Scientist: How does an antibody grip a surface that mixes greasy side chains, histidines and both kinds of charge? That is the problem posed by this BrnT family toxin from Actinomycetes, whose sequence may cover just one domain.

The target is: MRVTDAALKRGYTLEQIEHAVIHHIDEFHDQDDHSLAILVGPTQSGDLLEVGVVFAPDGITIETVVHVMPARPTFLRRLKKR

The starting Fv is: VH: QVQLQQSGAELVKPGASVKLSCKASGYNSIILIIYWVKQRPGQGLEWIGEIKLATGGTNFNEKFKSKATLTVDKSSSTAYMQLSSLTSEDSAVYYCTRLFRFDYWGQGTLVTVSA VL: DIQMTQSPASLSVSVGETVTITCRASENLDNELAWYQQKQGKSPQLLVYAASSLKDGVPSRFSGSGSGTQYSLKINSLQSEDFGSYYCQHKDIFSVTFGGGTKLEIK

Backbone model:
Amino acid sequence: MRVTDAALKRGYTLEQIEHAVIHHIDEFHDQDDHSLAILVGPTQSGDLLEVGVVFAPDGITIETVVHVMPARPTFLRRLKKR
Amino acid sequence: QVQLQQSGAELVKPGASVKLSCKASGYNSIILIIYWVKQRPGQGLEWIGEIKLATGGTNFNEKFKSKATLTVDKSSSTAYMQLSSLTSEDSAVYYCTRLFRFDYWGQGTLVTVSA
Amino acid sequence: DIQMTQSPASLSVSVGETVTITCRASENLDNELAWYQQKQGKSPQLLVYAASSLKDGVPSRFSGSGSGTQYSLKINSLQSEDFGSYYCQHKDIFSVTFGGGTKLEIK
């Protein structure tokens, strides 16, 4: 799994990113670029991250992590509805 | 090269249990989620539940919580589904699948519950 | 849980015709909707993901559209290999939901 400099710019550690990926609770496609998958999952401390990934051709192996950000308020509101 | 290979057909009596397998090959197990889907003859697709191969974490359709038990053997990358207290309503083809953009489907396992 | 209503349940059509299948959801799906084809005796196969993106290798006569709570699969110039069953599908963190299916039969 490669992590771009752009993905690291918010200061998340590799350990935080890996934990969120392994324990993701949701997966969907980026609305602007459907080739990009978004995994939503917690860090070890429980903070939810959106992790943008490019899959290898097998569609399961993460080739590159291209951005990481806190889970957006829209996603958090959907969790509370349920 | 990713493949989901399912176990063979089962003929079982009412009240028994059966354990179906789904072996995943040619992949990294860190993020793979296996979904289980039921299809009765001539009917549609019905989600049973899902299991994360890396963690064993599960999520179920409420309808199947008391019917199905999902487990994983991480060392063999094999997901299992046990169906308990079988009735004729459980006669179906059962698929394991990846879903989403790069979908992979097992070939299906036919379960026939017959007195 | 999200409910999805797929229509029609069955359709009898001829080769060369154009077919539209619809899927209506009880709430906004944010375009995270897939279409699957299942031929008799085979496992389902993905046609469309993210409402409108074709899986690699799927013929361009297939197209997906829609947003919000209403989505469609269109098959232009139907071919003999297109007969079978079609399902819409959505997943959120709580559940996976399939539409009831559309059986596409030769007229």

Colleague: All structures and outcomes here are computed, so any verdict on binding is a prediction, not a measurement. H: and L: mark heavy and light chain residues, target residues have no prefix, and numbering runs sequentially along each chain.

Initially, heavy CDR1 covers a hydrophobic patch around I60 and I62, while H:R98 pairs with E27. The light chain meets H29 and H34, tucks L:I93 against I25, F75 and L79, and offers acids to R78 and R82.

Scientist: Are L:S53R and L:F94D together harmful or helpful to the complex?

Colleague: Harmful, by prediction, so we keep the starting design. The aspartate in light CDR3 adds a salt bridge to R82, but the arginine loses the serine's hydrogen bond to H34, and L:Y49 also loses H34. Those losses may outweigh the new charge pair.

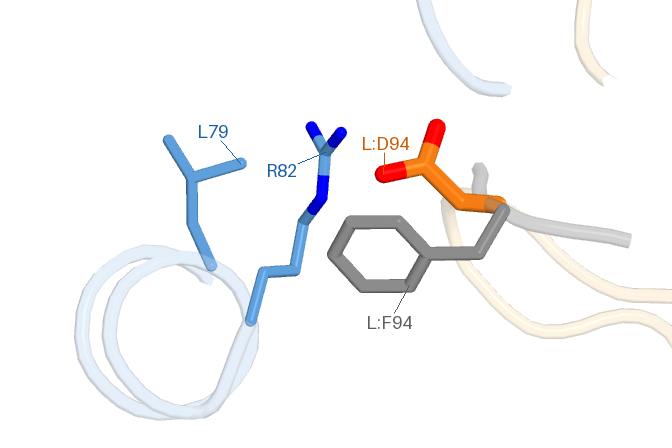
L:F94D near L79 and R82, with the old side chain gray, the new one orange and target residues blue. Dashes in these pictures mark polar contacts in a single prediction; the text counts only contacts that most of the models share.

Scientist: What do H:F102V and H:Y104R do to affinity?

Colleague: They leave predicted affinity about where it is, and neither is kept. In heavy CDR3, the valine retains G59 and reaches I60, while the arginine gives up the tyrosine's contacts with I60 and the D58 backbone. Gains elsewhere, including a salt bridge from L:K91 to E27, may compensate.

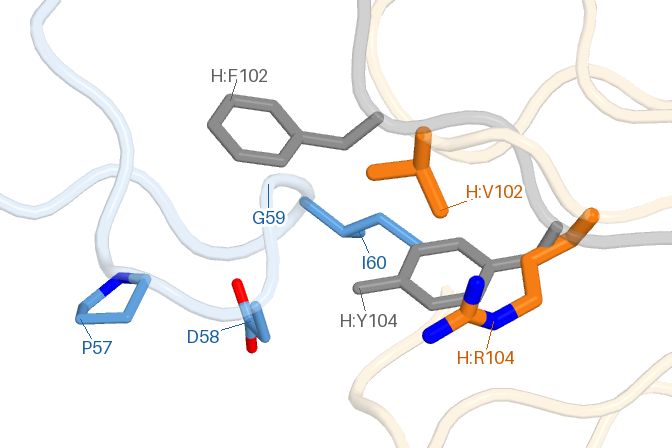
H:F102V and H:Y104R beside target residues P57 to I60.

Scientist: If we introduce H:F100T, should the binder improve?

Colleague: No, expect a steep decline, so it is dropped. This CDR3 phenylalanine rests against E27, and with threonine the complex has no reliable modelled arrangement. The large ring may support the loop's shape as well as touch the target.

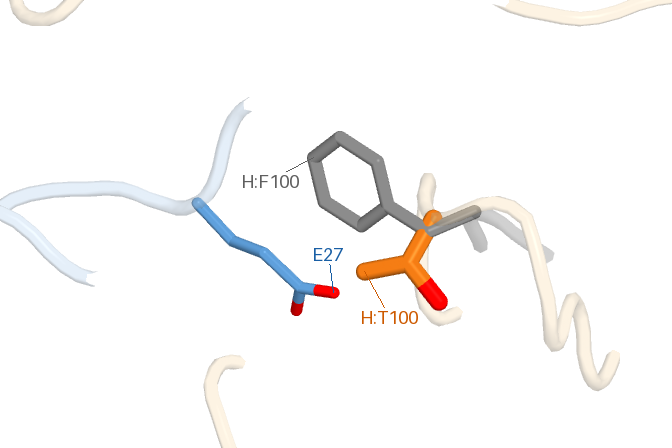
H:F100T beside E27.

Scientist: True or false: with H:R101W and L:F94E, the binder falls behind the current lead.

Colleague: True, it is predicted to bind far less well, and both are discarded. H:R101 lies against H29 and S35 and hydrogen-bonds to the S35 backbone, while L:F94 touches R82. The variant's placement is too uncertain to say which replacement does the damage.

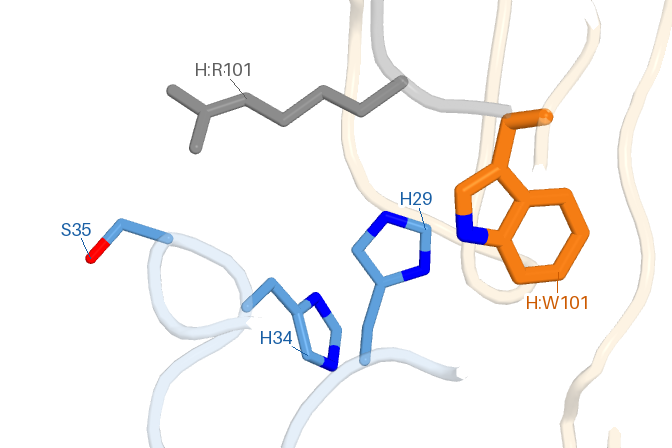
H:R101W near H29, H34 and S35, with the variant overlaid on the earlier design's pose.

Scientist: Could H:L32E with L:E27A weaken the interaction?

Colleague: Yes, it likely weakens it greatly, so the current lead stays. Again, no trustworthy pose emerges. H:L32 sits against I60, whereas L:E27 only grazes R82. I suspect the cost of putting a charge on a hydrophobic patch, though the pair cannot prove that.

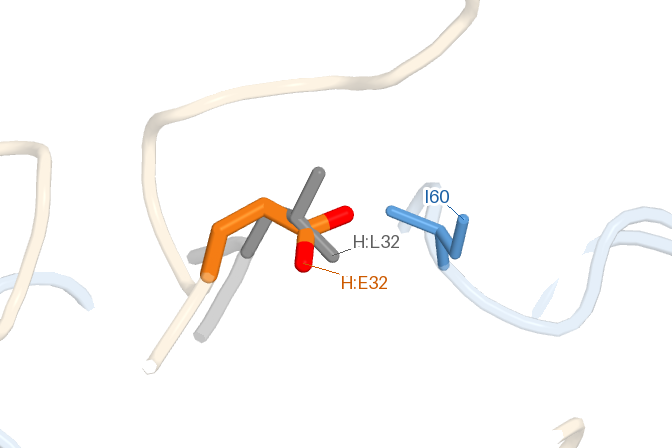
H:L32E beside I60.

Scientist: Do H:I30V and L:E32R help or harm?

Colleague: They are predicted to help, and this becomes the current lead. In light CDR1, the arginine trades the glutamate's hydrogen bonds to H29 for a salt bridge with D26, still touching F28. The valine largely withdraws from I22, and L:D92 loses its bridge to R82. Pairing with D26 plausibly pays for this, despite the like charge of nearby R78, but the mutations are not separated.

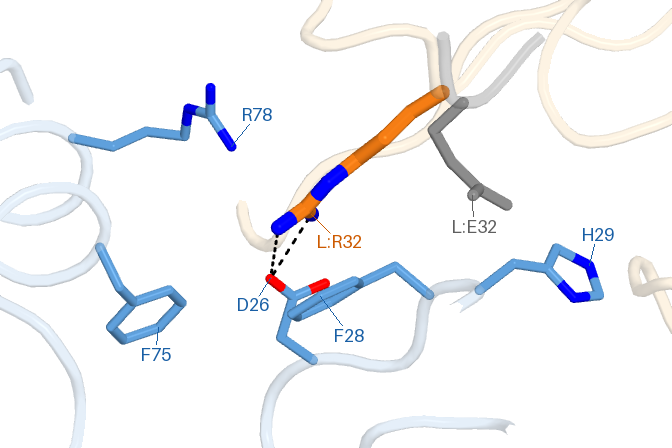
L:E32R among D26, F28, H29, F75 and R78.

Scientist: What happens to affinity with H:I33H?

Colleague: Predicted affinity rises, and we carry it forward. This CDR1 isoleucine only presses against H24, while histidine keeps that contact and adds a hydrogen bond. A few contacts fade elsewhere, but this single mutation suggests that H24 prefers a polar partner.

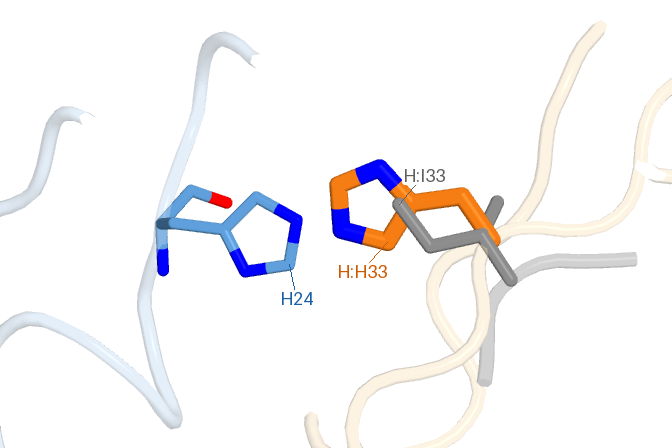
H:I33H beside H24.

Scientist: Should we expect improvement from H:S29D and L:D30S?

Colleague: No, expect a decline, and neither is kept. The new heavy CDR1 aspartate shifts from I60 to T61 and the I62 backbone. The light CDR1 serine preserves a backbone hydrogen bond to Q31 but cannot form the salt bridge with R78. Losing that bridge, along with H:R98's bond to the G59 backbone, may explain it.

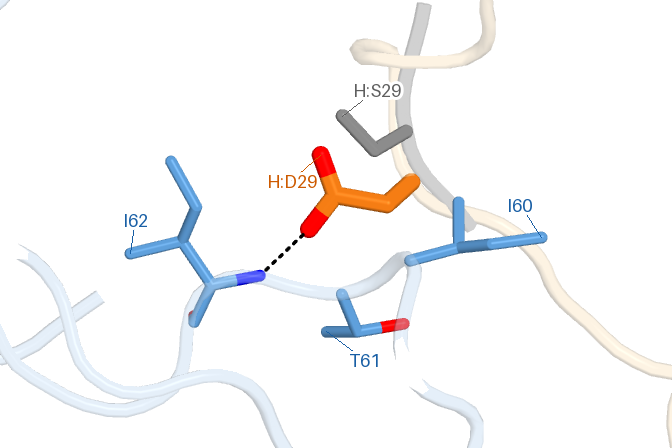
H:S29D near I60, T61 and I62.

Scientist: True or false: H:Y27W with H:K52N binds less well than the current lead.

Colleague: False, it is predicted to bind better and takes over as the current lead. Tryptophan covers I60, as tyrosine does. In CDR2, a lysine that only brushes H24 and I25 gives way to an asparagine that hydrogen-bonds to the I22 backbone. H:L32 also gains F55, and H:T55 gains I22. The fit looks closer, though either mutation could be responsible.

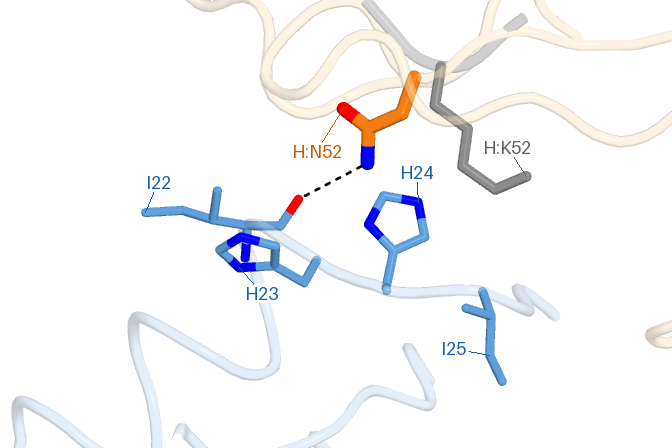
H:K52N beside I22, H23, H24 and I25.

Scientist: Might H:T55V and H:F102Q weaken binding?

Colleague: Unlikely; predicted binding stays similar, so the current lead stands. The CDR2 valine keeps H23 but loses I22, and the glutamine exchanges contact with F55 for D58 and a hydrogen bond to the P57 backbone. H:F100 touches more of the target, while H:H33 loses a bond to H24. The trades seem to cancel.

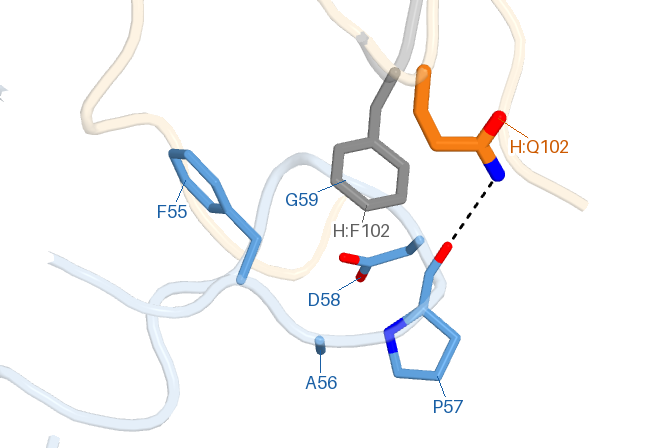
H:F102Q along target residues F55 to G59.

Scientist: Is H:W27Y with H:N52L helpful or harmful?

Colleague: Very harmful in the prediction, so both are rejected. Tyrosine still reaches I60, but leucine's side chain cannot hydrogen-bond to the I22 backbone and scarcely meets H24. H:L32 and H:F102 both lose F55. This fits a need for a short polar residue at H:52, although the smaller ring at H:27 could contribute.

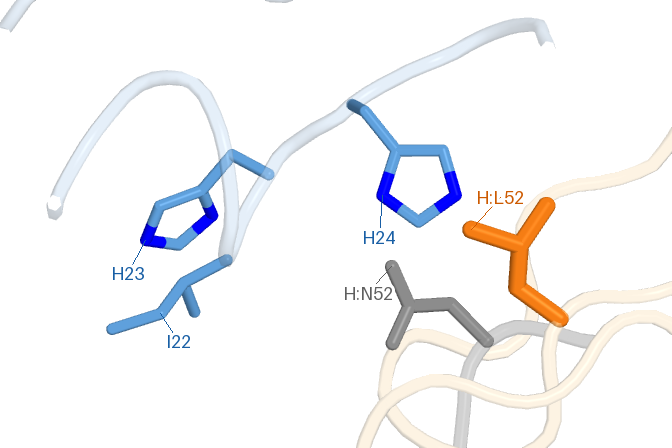
H:N52L near I22, H23 and H24.

Scientist: How does affinity respond to H:H33I and L:R32E?

Colleague: Predicted affinity falls sharply, so we retain histidine and arginine. This round restores two starting residues. Isoleucine forfeits the hydrogen bonds to H24, and glutamate regains those to H29 at the expense of the D26 salt bridge. L:D30 also loses its bridge to R78. The result agrees with both earlier gains.

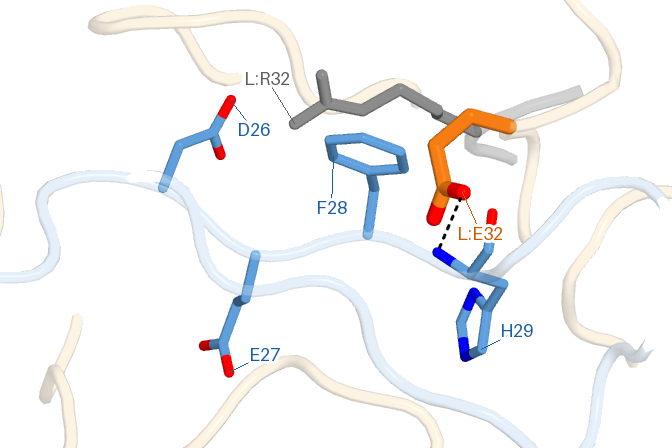
L:R32E near D26, E27, F28 and H29.

Scientist: Would H:I31Y improve the binder?

Colleague: No, expect no meaningful change, and isoleucine stays. The larger CDR1 side chain keeps I62 and extends to V21 and I22. The position appears to have room for a ring, but the contacts don't explain why the extra coverage earns nothing.

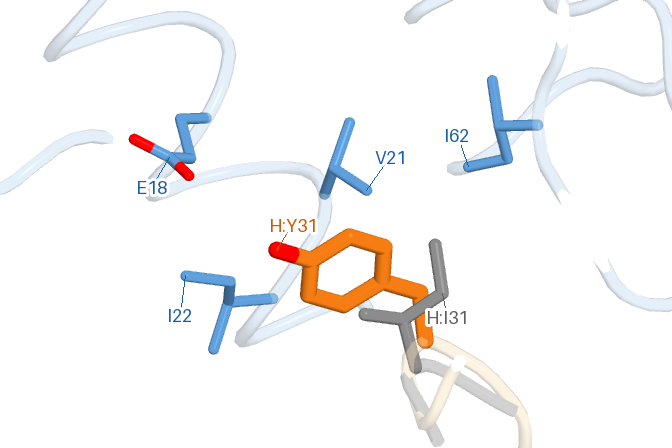
H:I31Y among E18, V21, I22 and I62.

Scientist: True or false: H:N28K and H:T55D leave the binder weaker than the current lead.

Colleague: False, it should bind about as well, and we pass over both. The CDR1 lysine loses asparagine's hydrogen bond to T61, while the aspartate gains one to H23 and lets go of I22. One polar contact may simply offset the other.

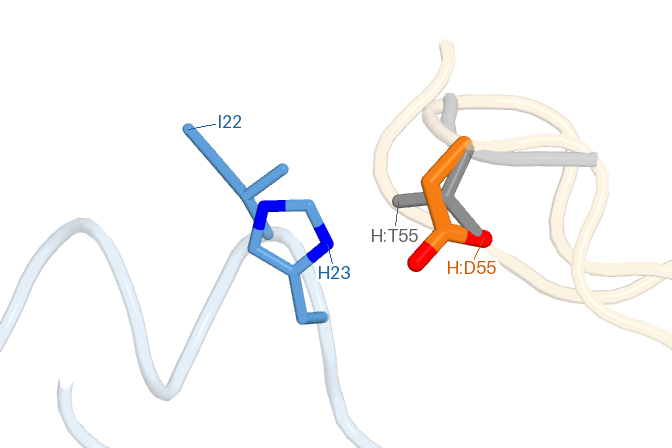
H:T55D beside I22 and H23.

Scientist: Could H:F100Y with H:R101N loosen the interaction?

Colleague: Yes, a large loss is predicted, and the current lead is unchanged. Tyrosine keeps E27 and adds F28, but asparagine only touches H29, without the arginine's hydrogen bonds to H29 and the S35 backbone. Heavy CDR1 loses contacts too. Both variants replacing H:R101 fare badly, which suggests it matters, though each carries another mutation.

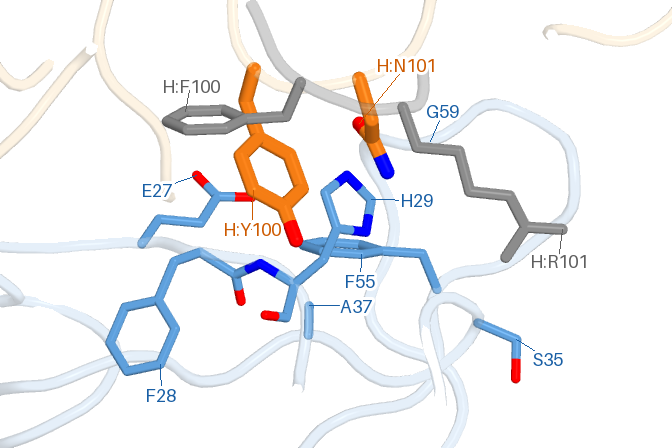
H:F100Y and H:R101N among E27, F28, H29, S35, A37, F55 and G59.

Scientist: Does L:E27W harm or help the complex?

Colleague: Neither; it is predicted to be roughly neutral and is not adopted. This CDR1 glutamate hardly reaches R78, and tryptophan leans on K81 instead. The position probably lies too near the rim to matter much.

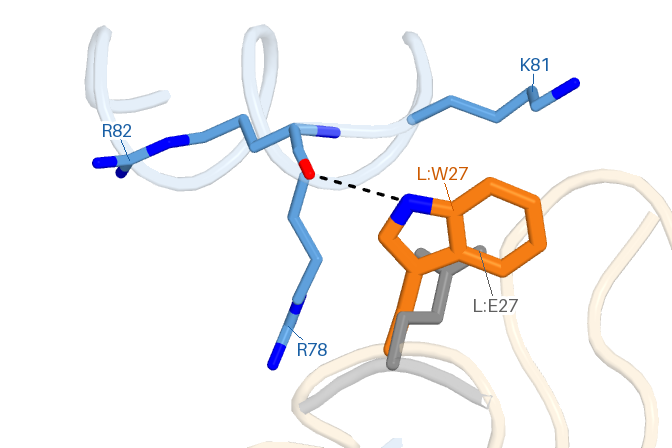
L:E27W near R78, K81 and R82.

Scientist: Which design comes out best overall?

Colleague: The one carrying H:Y27W, H:I30V, H:I33H, H:K52N and L:E32R. It is predicted to bind far better than the start, with a confidently modelled interface.

Its sequence is: VH: QVQLQQSGAELVKPGASVKLSCKASGWNSVILHIYWVKQRPGQGLEWIGEINLATGGTNFNEKFKSKATLTVDKSSSTAYMQLSSLTSEDSAVYYCTRLFRFDYWGQGTLVTVSA VL: DIQMTQSPASLSVSVGETVTITCRASENLDNRLAWYQQKQGKSPQLLVYAASSLKDGVPSRFSGSGSGTQYSLKINSLQSEDFGSYYCQHKDIFSVTFGGGTKLEIK

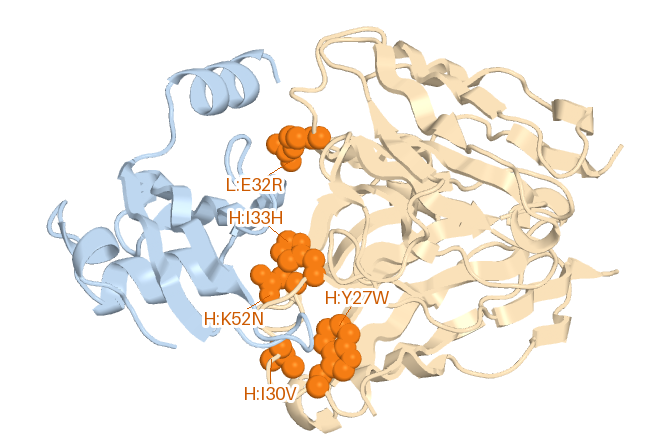
The final complex, with the target pale blue, the binder pale orange and side chains that differ from the start as orange spheres.

Scientist: So what does this target want from a binder?

Colleague: The predictions favor hydrophobic cover for F55, I60 and I62, supplied by H:W27, H:I31 and H:L32, with L:I93 against I25, F75 and L79. They favor well-placed hydrogen bonds, from H:H33 to H24, H:N52 to the I22 backbone and L:S53 to H34. Charges should match their local partners: L:R32 with D26, H:R98 with E27 and L:D30 with R78. Heavy CDR3 does best with a large ring at H:100 and arginine at H:101.

The clearest things to avoid are threonine at H:100 and a return to isoleucine at H:33. Paired mutations also caution against charge at H:32, leucine at H:52 and glutamate at L:32. Extra bulk at H:31 or L:27 adds contacts but no predicted benefit.